Scientist: The starting design is a 63-residue minibinder against ribosomal protein S8 from Aquibacillus.

The target sequence is: MRSEHKKDNSTLKKSEASNHISIPITKSMMDFMLKYKTPKGIDALHVILHNGFIELSGIATKKLVKIPFNIKLKPIKTEHRKIYFEILELKPVNLKWLNKLIFQKPPILSYNDVVIMDLNGIKRLRTLPYGTISDLEVKENFIWCHVDLK

The starting binder is: EEEEEEEEEEEEKLKKLDKPLEEEDEFMDKREKLSKKKRKAQRKLRRRLVKALFLGWLKIYRN

Predicted starting complex, target first:
Amino acid sequence: MRSEHKKDNSTLKKSEASNHISIPITKSMMDFMLKYKTPKGIDALHVILHNGFIELSGIATKKLVKIPFNIKLKPIKTEHRKIYFEILELKPVNLKWLNKLIFQKPPILSYNDVVIMDLNGIKRLRTLPYGTISDLEVKENFIWCHVDLK
Amino acid sequence: EEEEEEEEEEEEKLKKLDKPLEEEDEFMDKREKLSKKKRKAQRKLRRRLVKALFLGWLKIYRN
């Protein structure tokens, strides 16, 4: 017998704990921020939320050539205020320059084999004396950021 | 002084989030089945997080 109900209620149970709060981030809010400011050389950047991963789509321009691209990111781990993402898919392949253009933006974003978002790279979050990211989930058309307030 | 000027620019840009955040807060209040205390805390932290992410986004892709 599978433990069917525990997984279905994980987000609710985490939000009910005294020191845990689950924060939903919508596709619409992410699209708003991406439209307001987009990396140089990229147009039509937008987000699609799937169960378990985030898809980024856009059009990159290099030397006057327009290249439609697609990147799929899966959150795999959190550590204090860092979130680690695995790149599940990059279309077209071998666009290392594009990955660097988007994801190599220290101190907030770094890229090697995985993408790391360090929330302490953001001044308004770095100065908070408490709060860690206990998990990040992409489900039900939200990014759920689970925060431990201790 | 430089820190003070930067904070004024950031606050002006954050105002663009006020209306979409308010609309989403109302939408989320109708969906979430949390205690009144938990809803207030969630809304406060969500606004803080979204505003911080927005400012971070603007800085890392600054021209």

How does it sit?

Colleague: All structures and binding outcomes here come from computation, with nothing measured. The binder lays two helices against the target. The first runs past the target's P24, M29, F32 and Y36. The second sets binder L45 and L49 against the strand bearing target I21 and I23, and F54 against target M33. Near the binder's end, I60 and Y61 meet the target around K105.

Scientist: The first step is L to N at position 49, in the second helix. What happens?

Colleague: Predicted binding is weaker, so the start remains the reference, our best design so far. Leucine touches target I23 and C145, while asparagine keeps only I23. Binder Q42 and L45 also lose contacts, though a few appear elsewhere. A polar amide probably suits this greasy spot poorly.

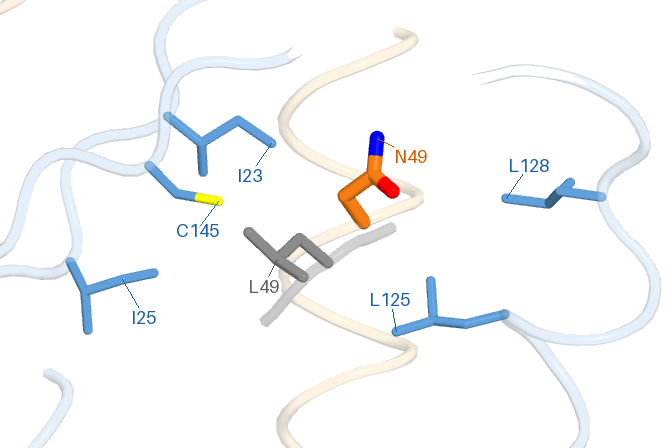
L to N at position 49 near target I23 and C145, with the old side chain gray, the new one orange and target residues blue. In every panel, a dashed line is a polar contact in that particular model; the discussion ignores those that don't recur across predictions.

Scientist: What about E to I at position 24, in the first helix?

Colleague: Predicted affinity increases, and this becomes the reference. Glutamate hydrogen-bonds to target T26 and touches M29. Isoleucine gives up that bond and rests against target P24 and M29, nonpolar neighbors that plausibly prefer a hydrocarbon to a charge. Other contacts shift too: binder F27 gains target W144, while binder M28 loses target F142.

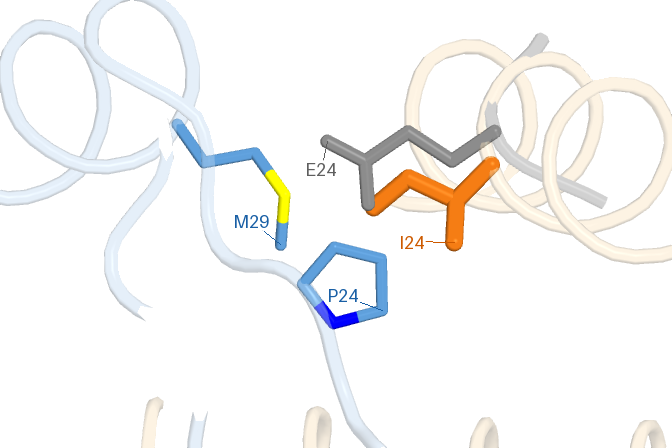
E to I at position 24 beside target P24 and M29, with the old binder laid onto the new pose.

Scientist: And A to E at position 52, in the second helix?

Colleague: The predicted effect is neutral, so alanine stays. Glutamate keeps alanine's contact with target L125 and adds a salt bridge to target R124, but binder L55 loses touch with that arginine. The two changes may offset each other.

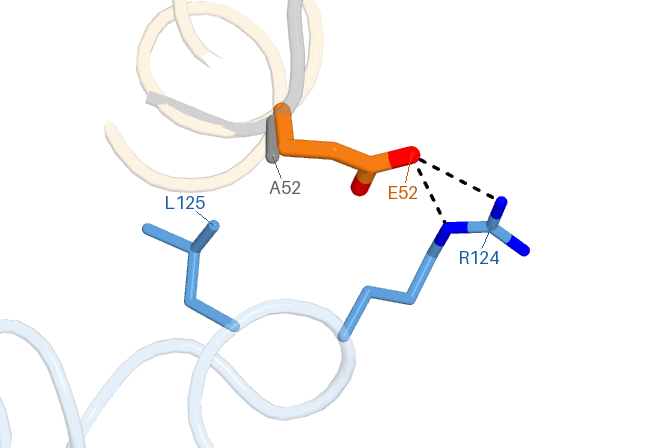
A to E at position 52, with target R124 and L125.

Scientist: How does P to Y at position 20, in the first helix, fare?

Colleague: It is about level by the score and is not kept. Proline only grazes target M29, whereas tyrosine spreads across target S28, M29 and F32. The contacts don't explain why that extra coverage earns nothing.

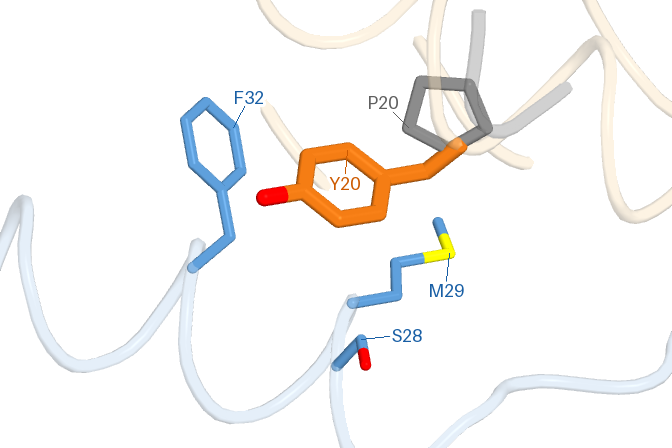
P to Y at position 20, with target S28, M29 and F32.

Scientist: Next come Q to R at position 42 and L to I at position 45, both in the second helix.

Colleague: Predicted binding is essentially unchanged, and neither is kept. Glutamine hydrogen-bonds to the backbone of target H20 and touches I21. Arginine bonds to the backbone of both A17 and H20 but leaves I21. Isoleucine meets target I21 and L149 just as leucine does, so the pair looks like an even trade.

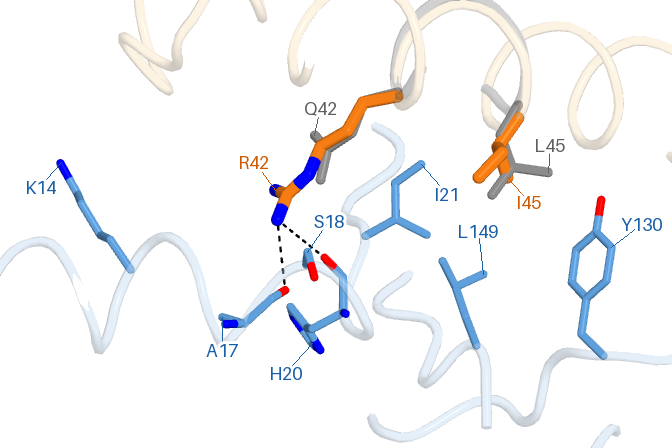
Q to R at position 42 and L to I at position 45, near target A17, H20, I21 and L149.

Scientist: What about K to F at position 13 together with P to Y at position 20?

Colleague: This pair is superior by the score and becomes the reference, with I24 carried along. In the first helix, lysine touches target Y36, while phenylalanine reaches both F32 and Y36. Tyrosine again covers target S28, M29 and F32, which proline largely misses. Elsewhere, binder E9 gains a salt bridge to target K37, and binder F54 trades target F32 for M29.

Scientist: Which mutation is responsible?

Colleague: Y20 alone makes no real difference, which points to F13 or to the two rings working together. F13 isn't tested alone, so that stays open. Aromatic side chains are a natural match for this aromatic face of the target helix.

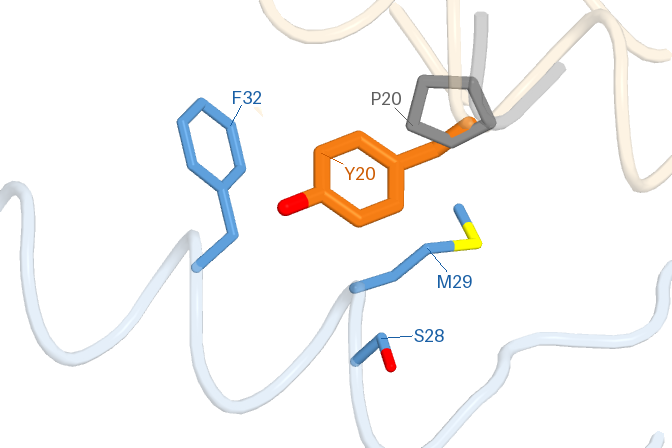
P to Y at position 20, with target S28, M29 and F32 drawn.

Scientist: Suppose we take L to F at position 49.

Colleague: Predicted affinity holds steady, so leucine stays. In the reference it touches target I23, and phenylalanine adds L119, L125, Y130 and C145. Given the asparagine result, I infer that nonpolar character matters more here than extra bulk.

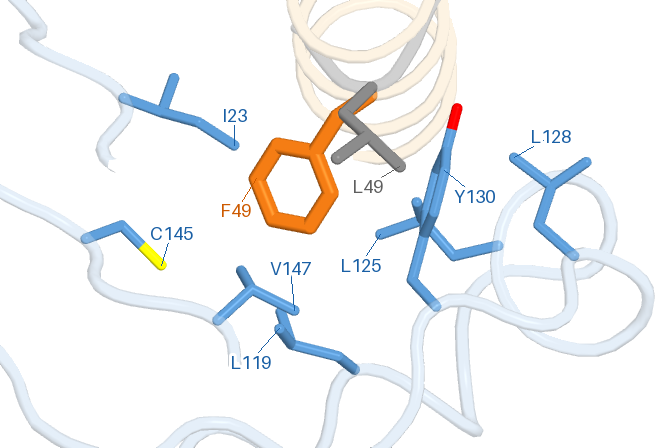
L to F at position 49, among target I23, L119, L125, Y130 and C145.

Scientist: And K to Q at position 38, in the second helix?

Colleague: The mutation is computed to be neutral and is not adopted. Lysine leans on target A17, while glutamine finds no lasting partner. That contact apparently contributes little.

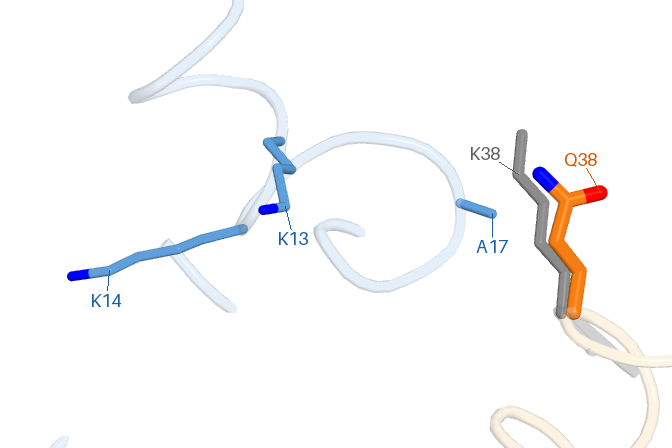
K to Q at position 38, near target K13, K14 and A17.

Scientist: What does R to K at position 62, in the binder's tail, do?

Colleague: Predicted binding stays much the same, and so does the reference. Arginine sits close to target K37, positive against positive, whereas lysine makes no stable contact. Any repulsion there is probably mild.

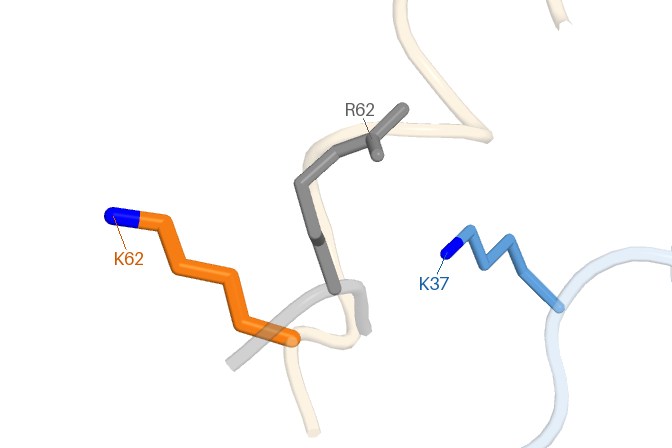
R to K at position 62, with target K37.

Scientist: Now M to Q at position 28 with F to Y at position 54, one in each helix.

Colleague: The predicted effect is negative, and both are dropped. Methionine lies against target P24 and W144. Glutamine keeps P24 and hydrogen-bonds to the backbone of S22, but loses W144. Tyrosine retains phenylalanine's contacts with target M29 and M33, adding F32 and a hydrogen bond to the M29 backbone. The new bonds may not repay the cost of taking polar groups out of water, but neither mutation can be singled out.

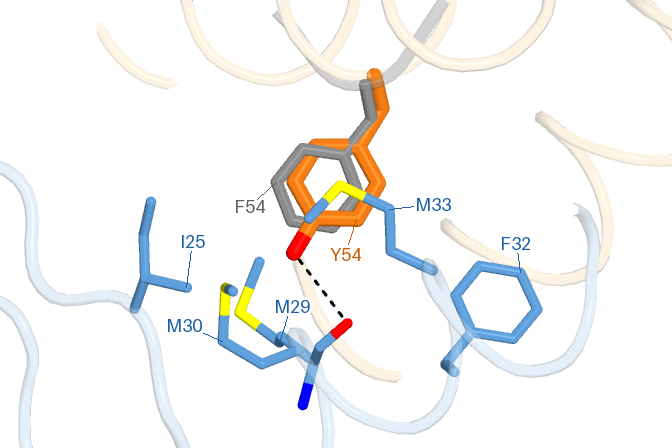
F to Y at position 54, with target M29, F32 and M33.

Scientist: How about K to E at position 38 and R to K at position 48?

Colleague: Together they are on a par with the reference by the score, and neither is kept. Glutamate gives up lysine's contact with target A17. At position 48, in the second helix, arginine only skims target L128, and lysine skims L128 and Y130. Both positions seem peripheral.

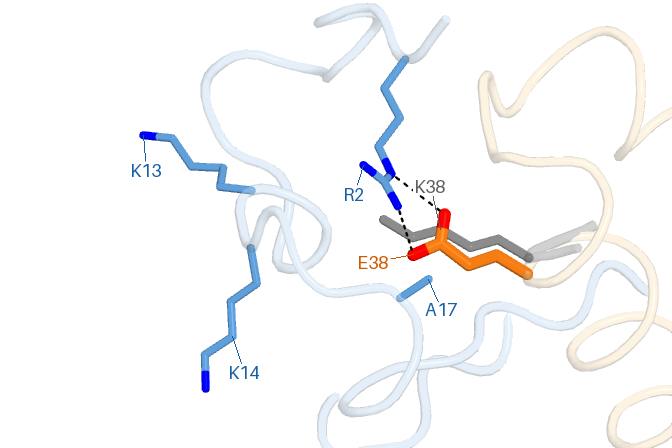
K to E at position 38, near target K13, K14 and A17.

Scientist: And M to F at position 28 with F to V at position 54?

Colleague: Predicted affinity decreases sharply, so the reference stands. F28 touches target P24 and W144 as methionine does, but nearby binder R31 loses both its salt bridge to target E140 and its contact with W144. V54 keeps target M33 and loses M29. The rigid ring may displace R31, or the small valine may leave a gap, and this step can't separate those explanations.

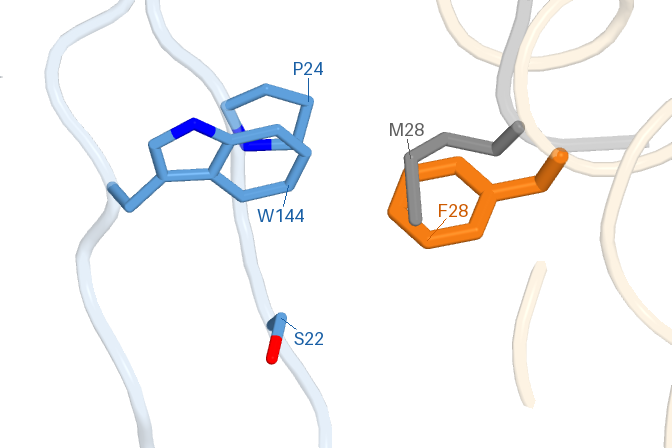
M to F at position 28, with target S22, P24 and W144.

Scientist: What about S to Y at position 35, in the loop between the helices?

Colleague: It is computed to be unfavorable, and serine stays. Neither side chain holds a steady contact with the target, so the contacts offer no explanation. An effect on the binder's own turn is possible, but that is a guess.

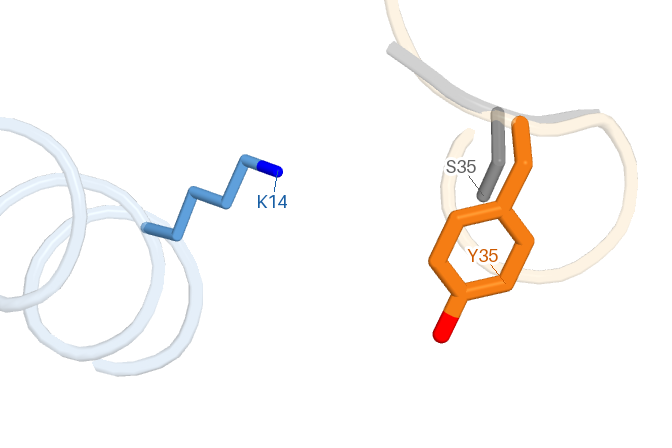
S to Y at position 35, with target K14.

Scientist: Then R to V at position 48, combined with R to K at position 62?

Colleague: There is no real change in predicted binding, and neither is retained. Valine loses arginine's faint touch on target L128, and K62 again avoids close approach to target K37. In the first helix, binder F13 gains target M29 and M33, while binder L17 and Y20 lose target F32. That rearrangement seems to even out.

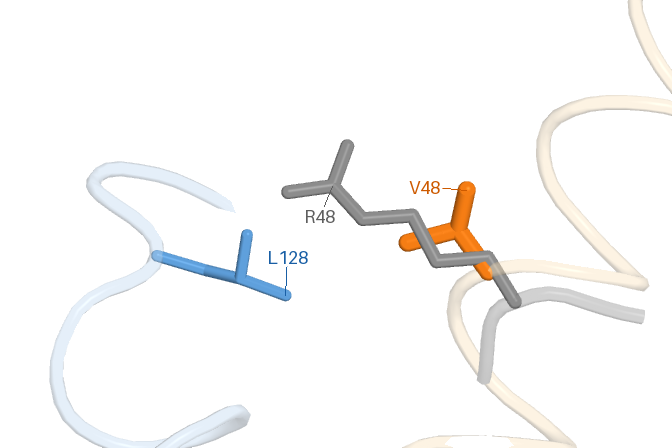
R to V at position 48, with target L128.

Scientist: What follows from L to Q at position 58, late in the second helix?

Colleague: Predicted affinity barely moves, so leucine remains. Both side chains rest against target Y36 and K37. This spot may be exposed enough to accept a polar amide, unlike position 49.

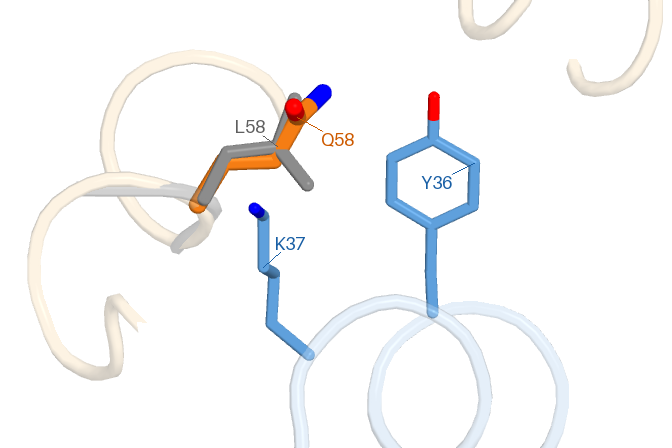
L to Q at position 58, with target Y36 and K37.

Scientist: And Q to R at position 42 paired with A to E at position 52?

Colleague: The pair is computed to be neither favorable nor unfavorable, and is left out. In this reference, glutamine already bonds to the backbone of target A17 and H20 and touches I21, and arginine does the same. Glutamate keeps alanine's contacts with target R124 and L125 and again adds a salt bridge to R124. An exposed ion pair competes with water, which may be why it brings no gain.

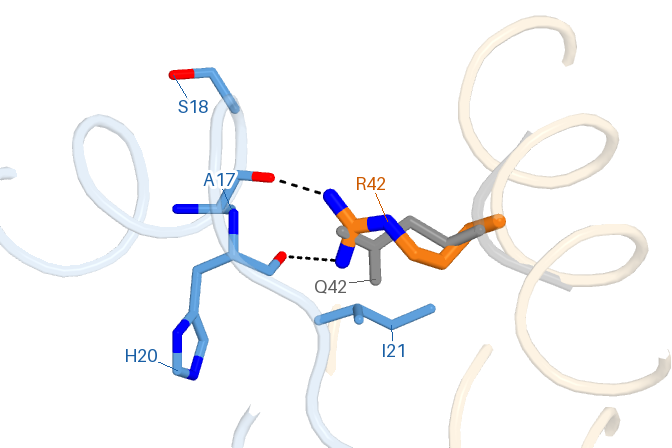
Q to R at position 42, with target A17, H20 and I21.

Scientist: What about K to E at position 38 with L to I at position 45?

Colleague: The predicted effect is negligible, and the reference is unchanged. Where lysine rests on target A17, glutamate only brushes K14 and A17. Isoleucine preserves leucine's contacts with target I21 and L149, so either shape seems to fit.

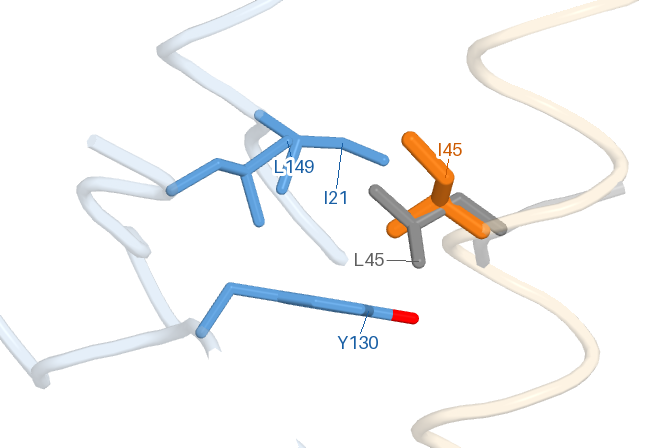
L to I at position 45, with target I21, Y130 and L149.

Scientist: Which design comes out best overall?

Colleague: The one carrying E to I at position 24, K to F at position 13 and P to Y at position 20. Its predicted binding is stronger than the start's, and its interface is modelled with confidence.

Its sequence is: EEEEEEEEEEEEFLKKLDKYLEEIDEFMDKREKLSKKKRKAQRKLRRRLVKALFLGWLKIYRN

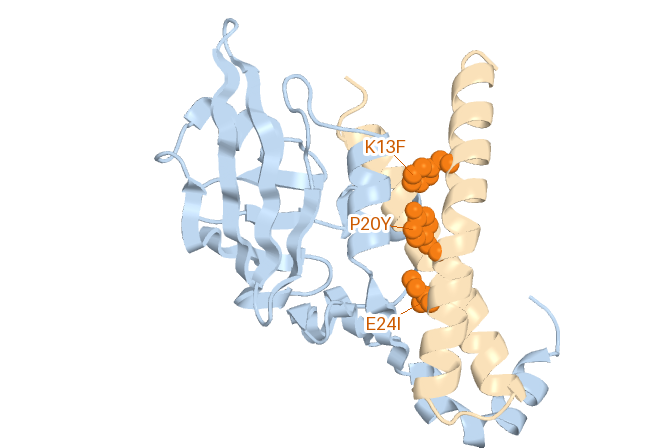
The whole final complex, with the target pale blue, the binder pale orange and side chains that differ from the start as orange spheres.

Scientist: So what does this target want from a binder?

Colleague: The predictions favor nonpolar coverage of the target's P24, M29, F32 and Y36, supplied by isoleucine at binder position 24 and aromatic rings at 13 and 20 together. They favor leucine or phenylalanine at 49 against target I23, and accept leucine or isoleucine at 45. Binder M28, facing target P24 and W144, and F54, facing target M29 and M33, are best kept, although the evidence comes only from changing both at once. Binder W57, I60 and Y61 also line the interface but are untested.

The predictions argue against asparagine at 49, tyrosine at 35 and either paired replacement at 28 and 54, especially phenylalanine with valine. Binder positions 38, 42, 48, 52, 58 and 62 tolerate the substitutions tried, but added hydrogen bonds and a salt bridge to target R124 bring no predicted gain. What the predictions favor is well-fitted nonpolar contact along the target's helix.